Minibinder mutations against a putative pre-16S rRNA nuclease

The binder covers a surface made of beta strands, their neighboring loops and the end of a helix on a putative pre-16S rRNA nuclease from Betaproteobacteria. All structures and changes in binding described here come from computation, not measurement.

Target, possibly one domain of the protein: MSYSGTCVSVVIGIDYGLRRTGIAIGNHITQTARPLKTLIADKRLRLLDLLEPIIAEWQPDTIVLGLPSHPDGAEHEMTRAARNLARALEKRFNTPVMLIDERYSSVDSGGDDAKAAAVILQRFLQQTS

Starting binder, 89 residues: MKIVLFLKDKNGKEVIILLKLEKGKFTTKPPISIEEFGEYTRNNRGEEVVKQFERLLKALKKEEKKYKKDKNFKKFVKFLEERLKELKQ

Modelled complex:
């Protein structure tokens, strides 16, 4: 059995929130992740529009979408929204999306959603390397 | 294959370089020369940088047969090998 290796190399990580969504970029080969930016969008279509130039620029092989990190109040709504977003992302960008449960990664990062996304992405990269 | 590098310029600002090995061609975004890449690597030191470059070189070597005719690929690999020797001293 031969392994040819490496169809997954650039990954975009998304920490989806109701109003603020953190974006990180990373690389399977170098096993590094960095915050990229925070997008302000309270609707899925707007978020997709804001993501379009980012996806075009970096052409990720996989998108990693974290489940919402906020406690209680919006958990069921945010889970549904995250799944709907995952499907919309795959359709809009023709890119596989992986959902991961990061409920405990939401320790207050000082409002830096992009750093939170990078933590989520770094954890993903370490598990799949 | 695509690879993202996180490097610091001379002012300490992080720049992101996308390397592409696709359809028999090696390209970068933004487009950079070997000289420009060398300037970036001179501003980057430490264990994390060495590990990043080691992993990059290992991946490029794995693809070497497919891209042996690409002059930019060959120059980049050779430069990276030399730079790694310097960084490990």
């Amino acid at each position: 059995m031969s392994y040819s290796g490496t169809c997954v190399s650039v990954v975009i990580g998304i920490d989806y929130g109701l109003r603020r969504t953190g974006i990180a970029i990373g690389n399977h080969i170098t096993q590094t992740a960095r915050p990229l930016k925070t997008l302000i969008a309270d609707k899925r279509l707007r978020l997709l529009d804001l993501l379009e130039p980012i996806i075009a620029e970096w052409q990720p092989d996989t998108i990693v979408l974290g489940l919402p990190s906020h406690p209680d109040g919006a958990e069921h709504e945010m889970t549904r929204a995250a799944r709907n977003l995952a499907r919309a992302l795959e359709k809009r960008f023709n890119t596989p999306v992986m959902l991961i449960d990061e409920r405990y990664s939401s320790v207050d990062s000082g409002g830096d959603d992009a750093k939170a996304a990078a933590v989520i992405l770094q954890r993903f990269l370490q598990q799949t390397s | 294959m695509k690879i993202v590098l996180f490097l610091k310029d001379k002012n300490g600002k992080e720049v992101i370089i996308l390397l592409k090995l696709e359809k028999g061609k090696f390209t970068t975004k933004p487009p950079i020369s070997i000289e420009e890449f060398g300037e970036y690597t001179r501003n980057n030191r430490g264990e994390e940088v060495v590990k990043q470059f080691e992993r990059l070189l290992k991946a490029l070597k794995k693809e070497e047969k497919k891209y042996k005719k690409d002059k930019n690929f060959k120059k980049f690999v050779k430069f990276l090998e030399e730079r790694l020797k310097e960084l490990k001293q």

The binder's first strand runs along target Ser9, Val10 and Asn27. Its second strand reaches target Arg34 and Trp58, its third meets Glu57, and its second helix lies over the loop holding Ile29 and Thr30. Each mutant is made from the best design so far and compared with it.

Q52A shortens a glutamine in the binder's second helix that rests on target Thr30. The predicted hold on the target is tighter, and the mutation is kept. Alanine still touches Thr30, and binder Glu48 gains a contact with target Thr32. A small, helix-favoring residue may let the helix settle against the loop.

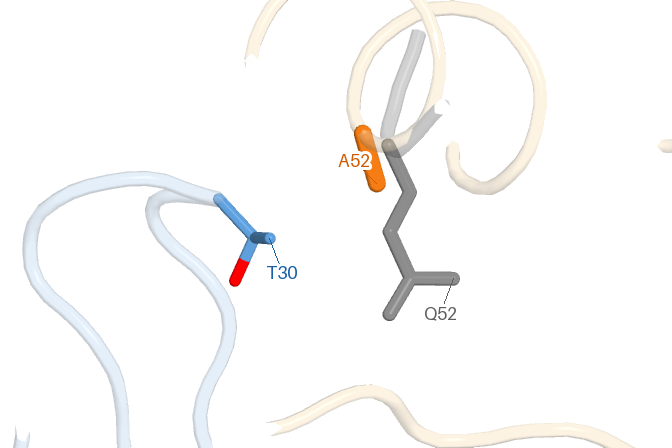
Q52A beside target Thr30, with the old side chain in gray, the new one in orange and target residues in blue. In every panel, a dashed line is a polar contact in that particular model; the text goes by what most predictions agree on, which may be fewer bonds.

I16K replaces a second-strand isoleucine that packs against target Trp58. The predicted effect is unfavorable for binding. Lysine reaches target Ile25, Leu36 and Trp58, but binder Val4 loses a backbone hydrogen bond to target Thr30, and binder Glu48 leaves target Thr32. The extra contacts probably cannot pay for placing a charge among nonpolar groups.

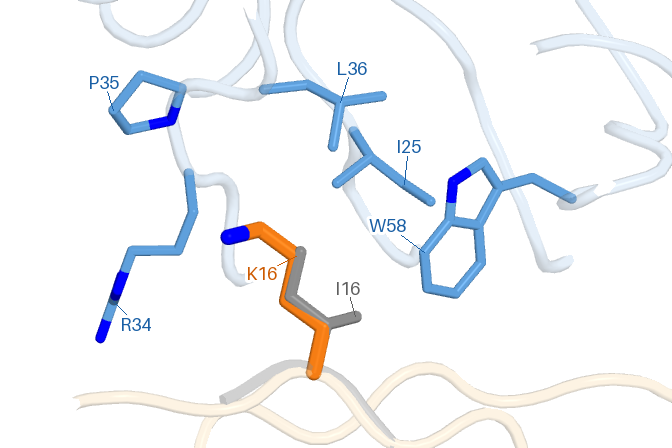
I16K with target Ile25, Leu36 and Trp58.

E14Y removes a second-strand glutamate that forms a salt bridge with target Arg34. Against the best design so far, the computed outcome is negative. Tyrosine lies against Arg34 and hydrogen-bonds to it, but binder Glu48 loses its own salt bridge to that arginine, and binder Arg55 its bond to the target's Thr30 backbone. A neutral ring seems a poor substitute for charge pairing.

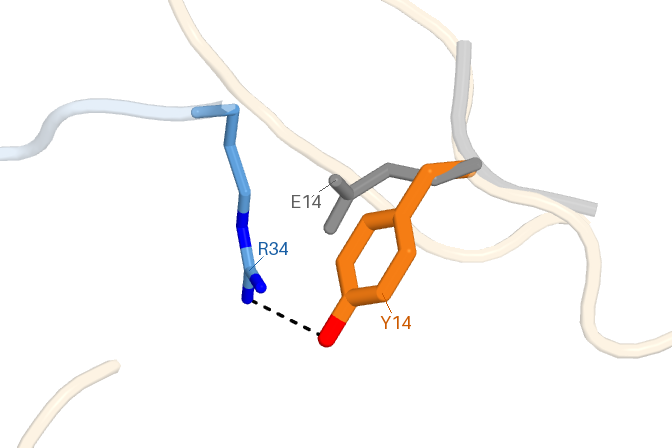
E14Y with target Arg34.

E48R reverses the charge of a second-helix glutamate that touches target Thr32 and pairs with Arg34. Modelled in complex, the mutant appears to be a much weaker binder. The new arginine finds no stable partner, and the hydrogen bonds from binder Val4 and Arg55 to target Thr30 disappear. Repulsion from Arg34 likely compounds the loss of the salt bridge.

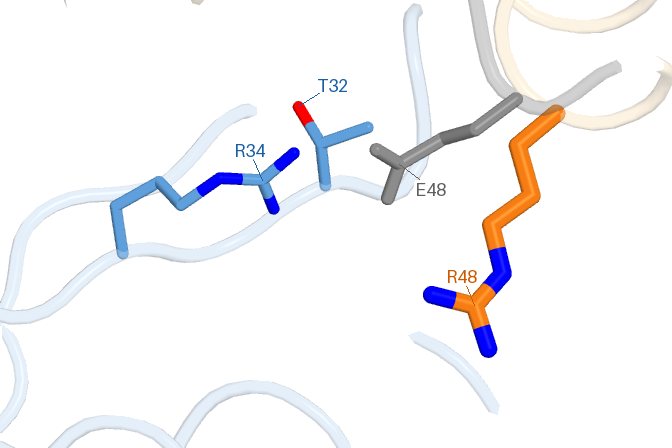
E48R with target Thr32 and Arg34.

I3L alters the branching of a first-strand residue in contact with target Ile29. This mutant is predicted to bind worse. Leucine keeps the contact, while neighboring Val4 picks up target Ile25 but loses its backbone bond to Thr30. Isoleucine, branched at the beta carbon, may hold the strand in shape better.

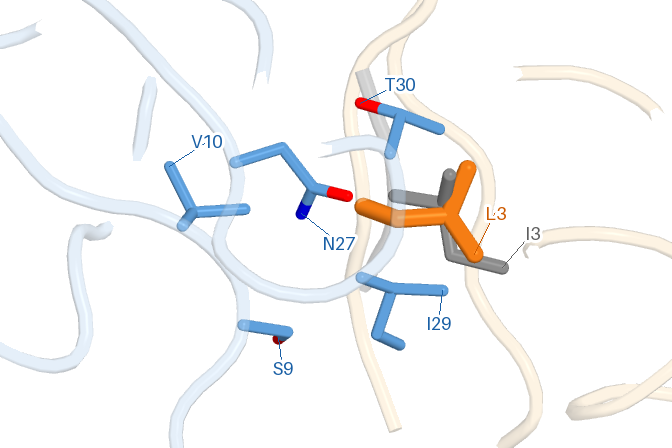
I3L with target Asn27, Ile29 and Thr30.

V4Q changes a first-strand valine that sits on target Asn27 and makes the backbone bond to Thr30. The modelled hold is looser. Glutamine hydrogen-bonds to Asn27 and reaches target Val10 and Trp58, but the Thr30 bond goes, as does the salt bridge from binder Lys2 to target Asp61. A longer, polar side chain probably fits poorly between the strands.

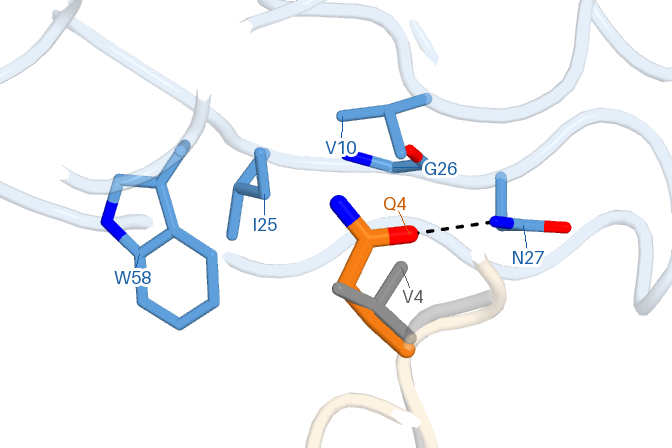
V4Q with target Val10, Asn27 and Trp58.

V4E puts an acid in place of the same valine against target Asn27. The predicted effect is strongly unfavorable. No reliable bound arrangement emerges, so there are no new contacts to read. Burying a carboxylate near target Val10 and Ile25 would plausibly cost more than burying glutamine's neutral amide.

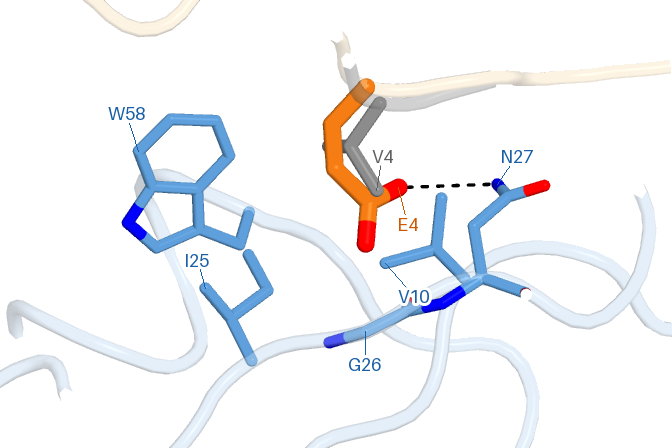
V4E with target Val10, Ile25 and Asn27.

E48I gives a nonpolar side chain to the helix position that meets target Thr32 and Arg34. The computed outcome is negative for binding. Isoleucine makes no lasting contact, and binder Val4 again trades its bond to target Thr30 for contact with Ile25. The setback is smaller than with arginine, consistent with losing an attraction without adding a repulsion.

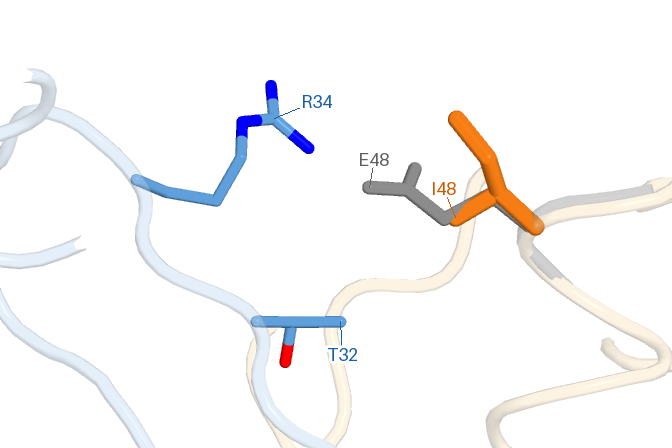
E48I with target Thr32 and Arg34.

L56H replaces a second-helix leucine that only grazes target Ile29. In the modelled complex, the mutant looks like a stronger binder, and it joins Q52A in the best design so far. Histidine packs on Ile29 and hydrogen-bonds to target Asn27, and the binder shifts. Its Val4 backbone now bonds to Asn27 instead of Thr30, its Phe6 gains target Gly26 and its Ile16 gains target Ile25, while its Met1 and Ile3 leave Ile29. A ring that can both pack and hydrogen-bond seems to suit this partly polar spot, though the shift may also contribute.

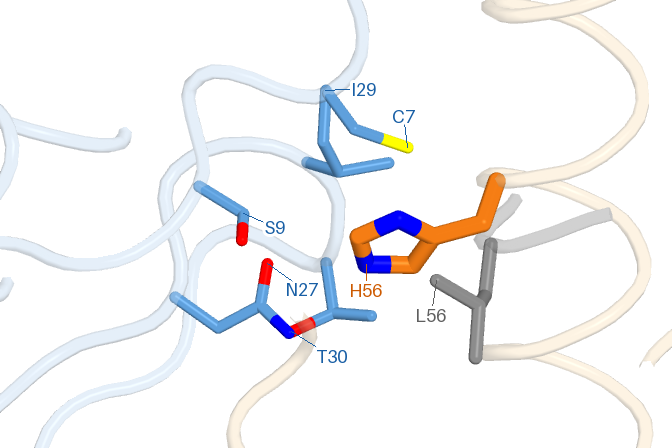
L56H with target Asn27 and Ile29, the old binder laid onto the new pose.

I16K is tried in this shifted arrangement, where the isoleucine touches both target Ile25 and Trp58. The mutant is predicted to bind far worse. Its placement on the target is uncertain. With position 16 more closely surrounded by nonpolar groups, a charge may be even harder to accommodate than before.

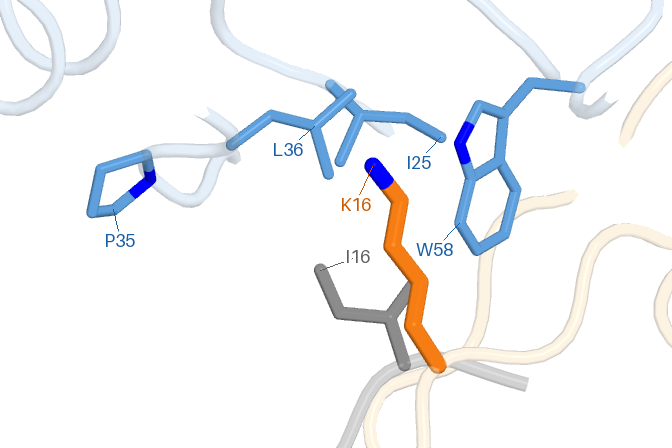
I16K laid onto the earlier design's pose, with target Ile25, Leu36 and Trp58.

A59L enlarges a second-helix alanine that rests against target Ile29. The predicted hold loosens. Leucine keeps that contact, but hydrogen bonds from binder His56 to target Asn27 and from binder Lys20 to target Gln59 are lost. The added bulk may prop the helix away from the surface.

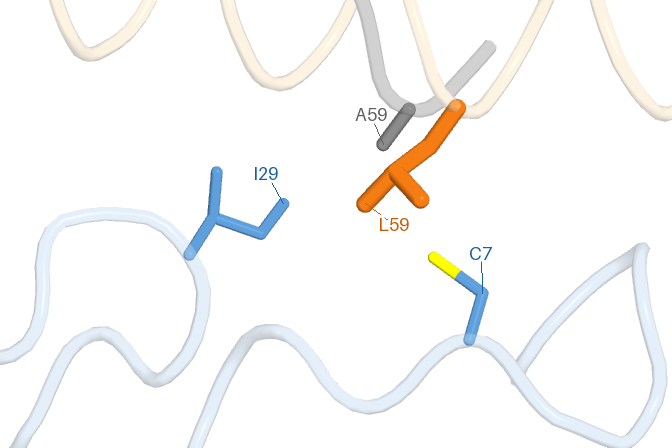
A59L with target Cys7 and Ile29.

I3F puts a ring at the first-strand position that now just brushes target Ser9 and Asn27. The computed effect is unfavorable. Phenylalanine is equally peripheral, so the contacts do not explain the result. As with leucine, the cause may lie in the binder's own strand or packing.

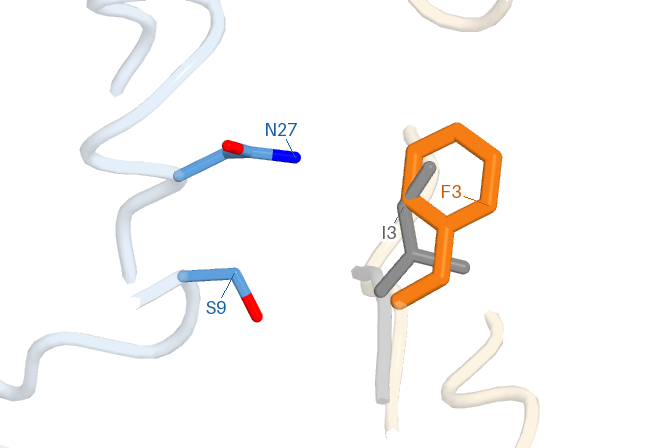
I3F with target Ser9 and Asn27.

V4K replaces the valine now nestled against target Val10, Ile25 and Asn27, with its backbone bonded to Asn27. The computed outcome is sharply negative. The model cannot place the mutant with confidence. Together with glutamate and glutamine, this suggests a site that needs a compact nonpolar group and tolerates neither charge.

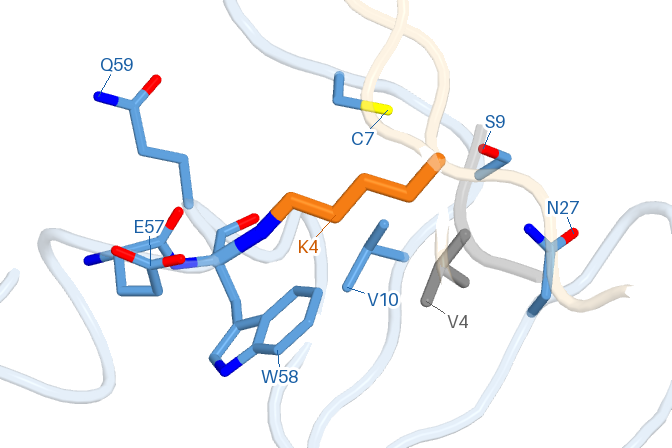
V4K with target Val10, Asn27 and Trp58.

F6E removes a first-strand ring that spans target Ile25, Gly26, Thr32, Ala33 and Arg34. As modelled, the mutant seems a far weaker binder. It has no dependable docked position. Any attraction to Arg34 is probably outweighed by losing broad packing and putting a charge in its place.

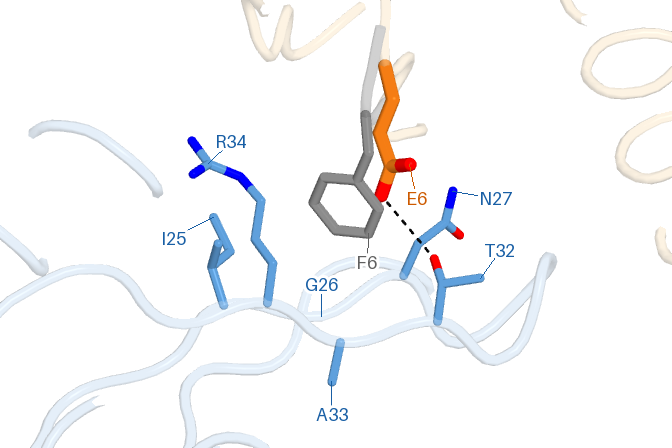
F6E with target Ile25, Gly26, Thr32, Ala33 and Arg34.

K29N changes a third-strand lysine that touches target Glu57 and Trp58 and forms a salt bridge with Glu57. This mutant is predicted to bind better, and the mutation is carried forward. Asparagine touches Glu57 and hydrogen-bonds to it, while the salt bridge, the Trp58 contact and a contact between binder Leu60 and target Cys7 vanish. The contacts alone do not account for the gain, though a shorter side chain may cost less to immobilize.

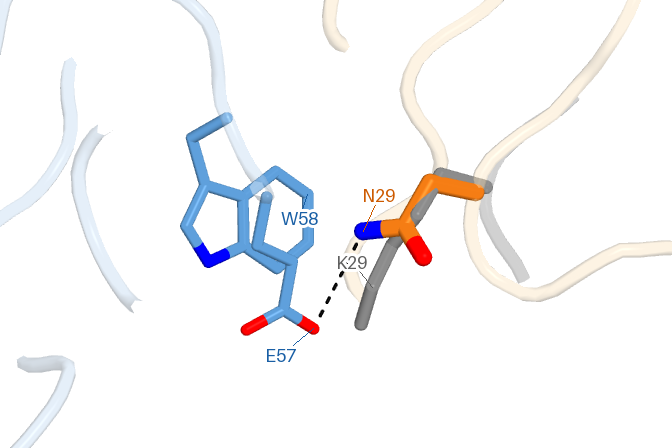
K29N with target Glu57 and Trp58.

A59V adds two methyl groups to the binder alanine facing target Ile29. The computed hold is looser. Valine still meets Ile29, but binder Glu63 loses contact with target Thr6. Like leucine, it may crowd the gap, and it is also less suited to a helix than alanine.

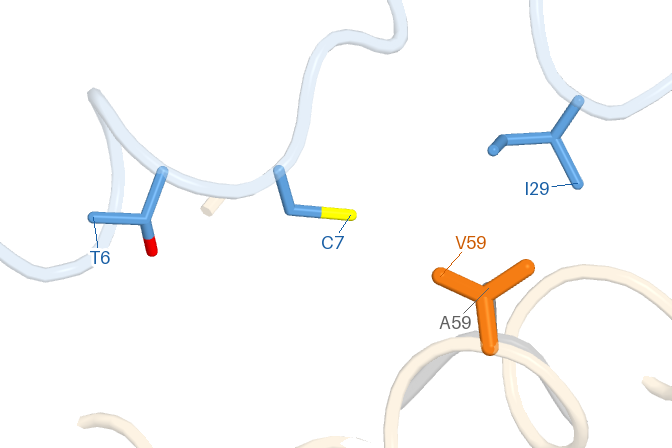
A59V with target Thr6, Cys7 and Ile29.

A52S adds a hydroxyl to the helix alanine, which by now makes only faint contact with target Thr30. The predicted effect is unfavorable for binding. Serine's contact is just as faint, so the interface offers no clear explanation. Alanine's stronger helix preference would fit its advantage over both serine and glutamine.

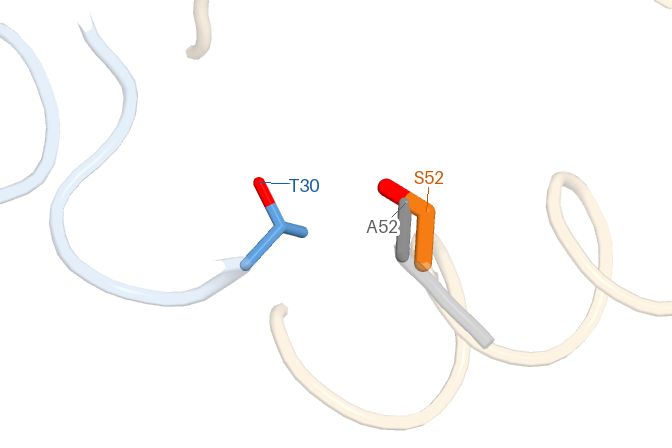
A52S with target Thr30.

The best design overall is K29N/Q52A/L56H, with a confidently modelled interface and far better predicted binding than the start.

Final binder: MKIVLFLKDKNGKEVIILLKLEKGKFTTNPPISIEEFGEYTRNNRGEEVVKAFERHLKALKKEEKKYKKDKNFKKFVKFLEERLKELKQ

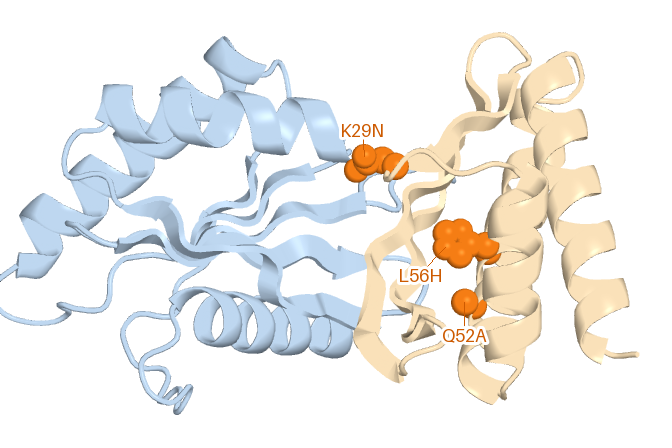
The whole final complex, with the target in pale blue, the binder in pale orange and the side chains that differ from the start as orange spheres.

For this target, the predictions favor a nonpolar center on the binder's strands: compact Val4 against target Val10 and Asn27, aromatic Phe6 across Ile25, Gly26 and Thr32 to Arg34, and Ile16 against Ile25 and Trp58. Backbone hydrogen bonds from binder Lys2 and Val4 to target Ser9 and Asn27 align the first strand, and isoleucine is preferred between them at position 3.

Around that center, the predictions favor glutamates at binder positions 14 and 48 near target Arg34, a histidine at 56 that bonds to target Asn27 while packing on Ile29, and a short amide at 29 beside target Glu57. Alanine is preferred at 52 and 59, where the helix passes the target's loop. The changes to avoid are charges at 4, 6 or 16, a positive side chain facing Arg34, and extra bulk at 59.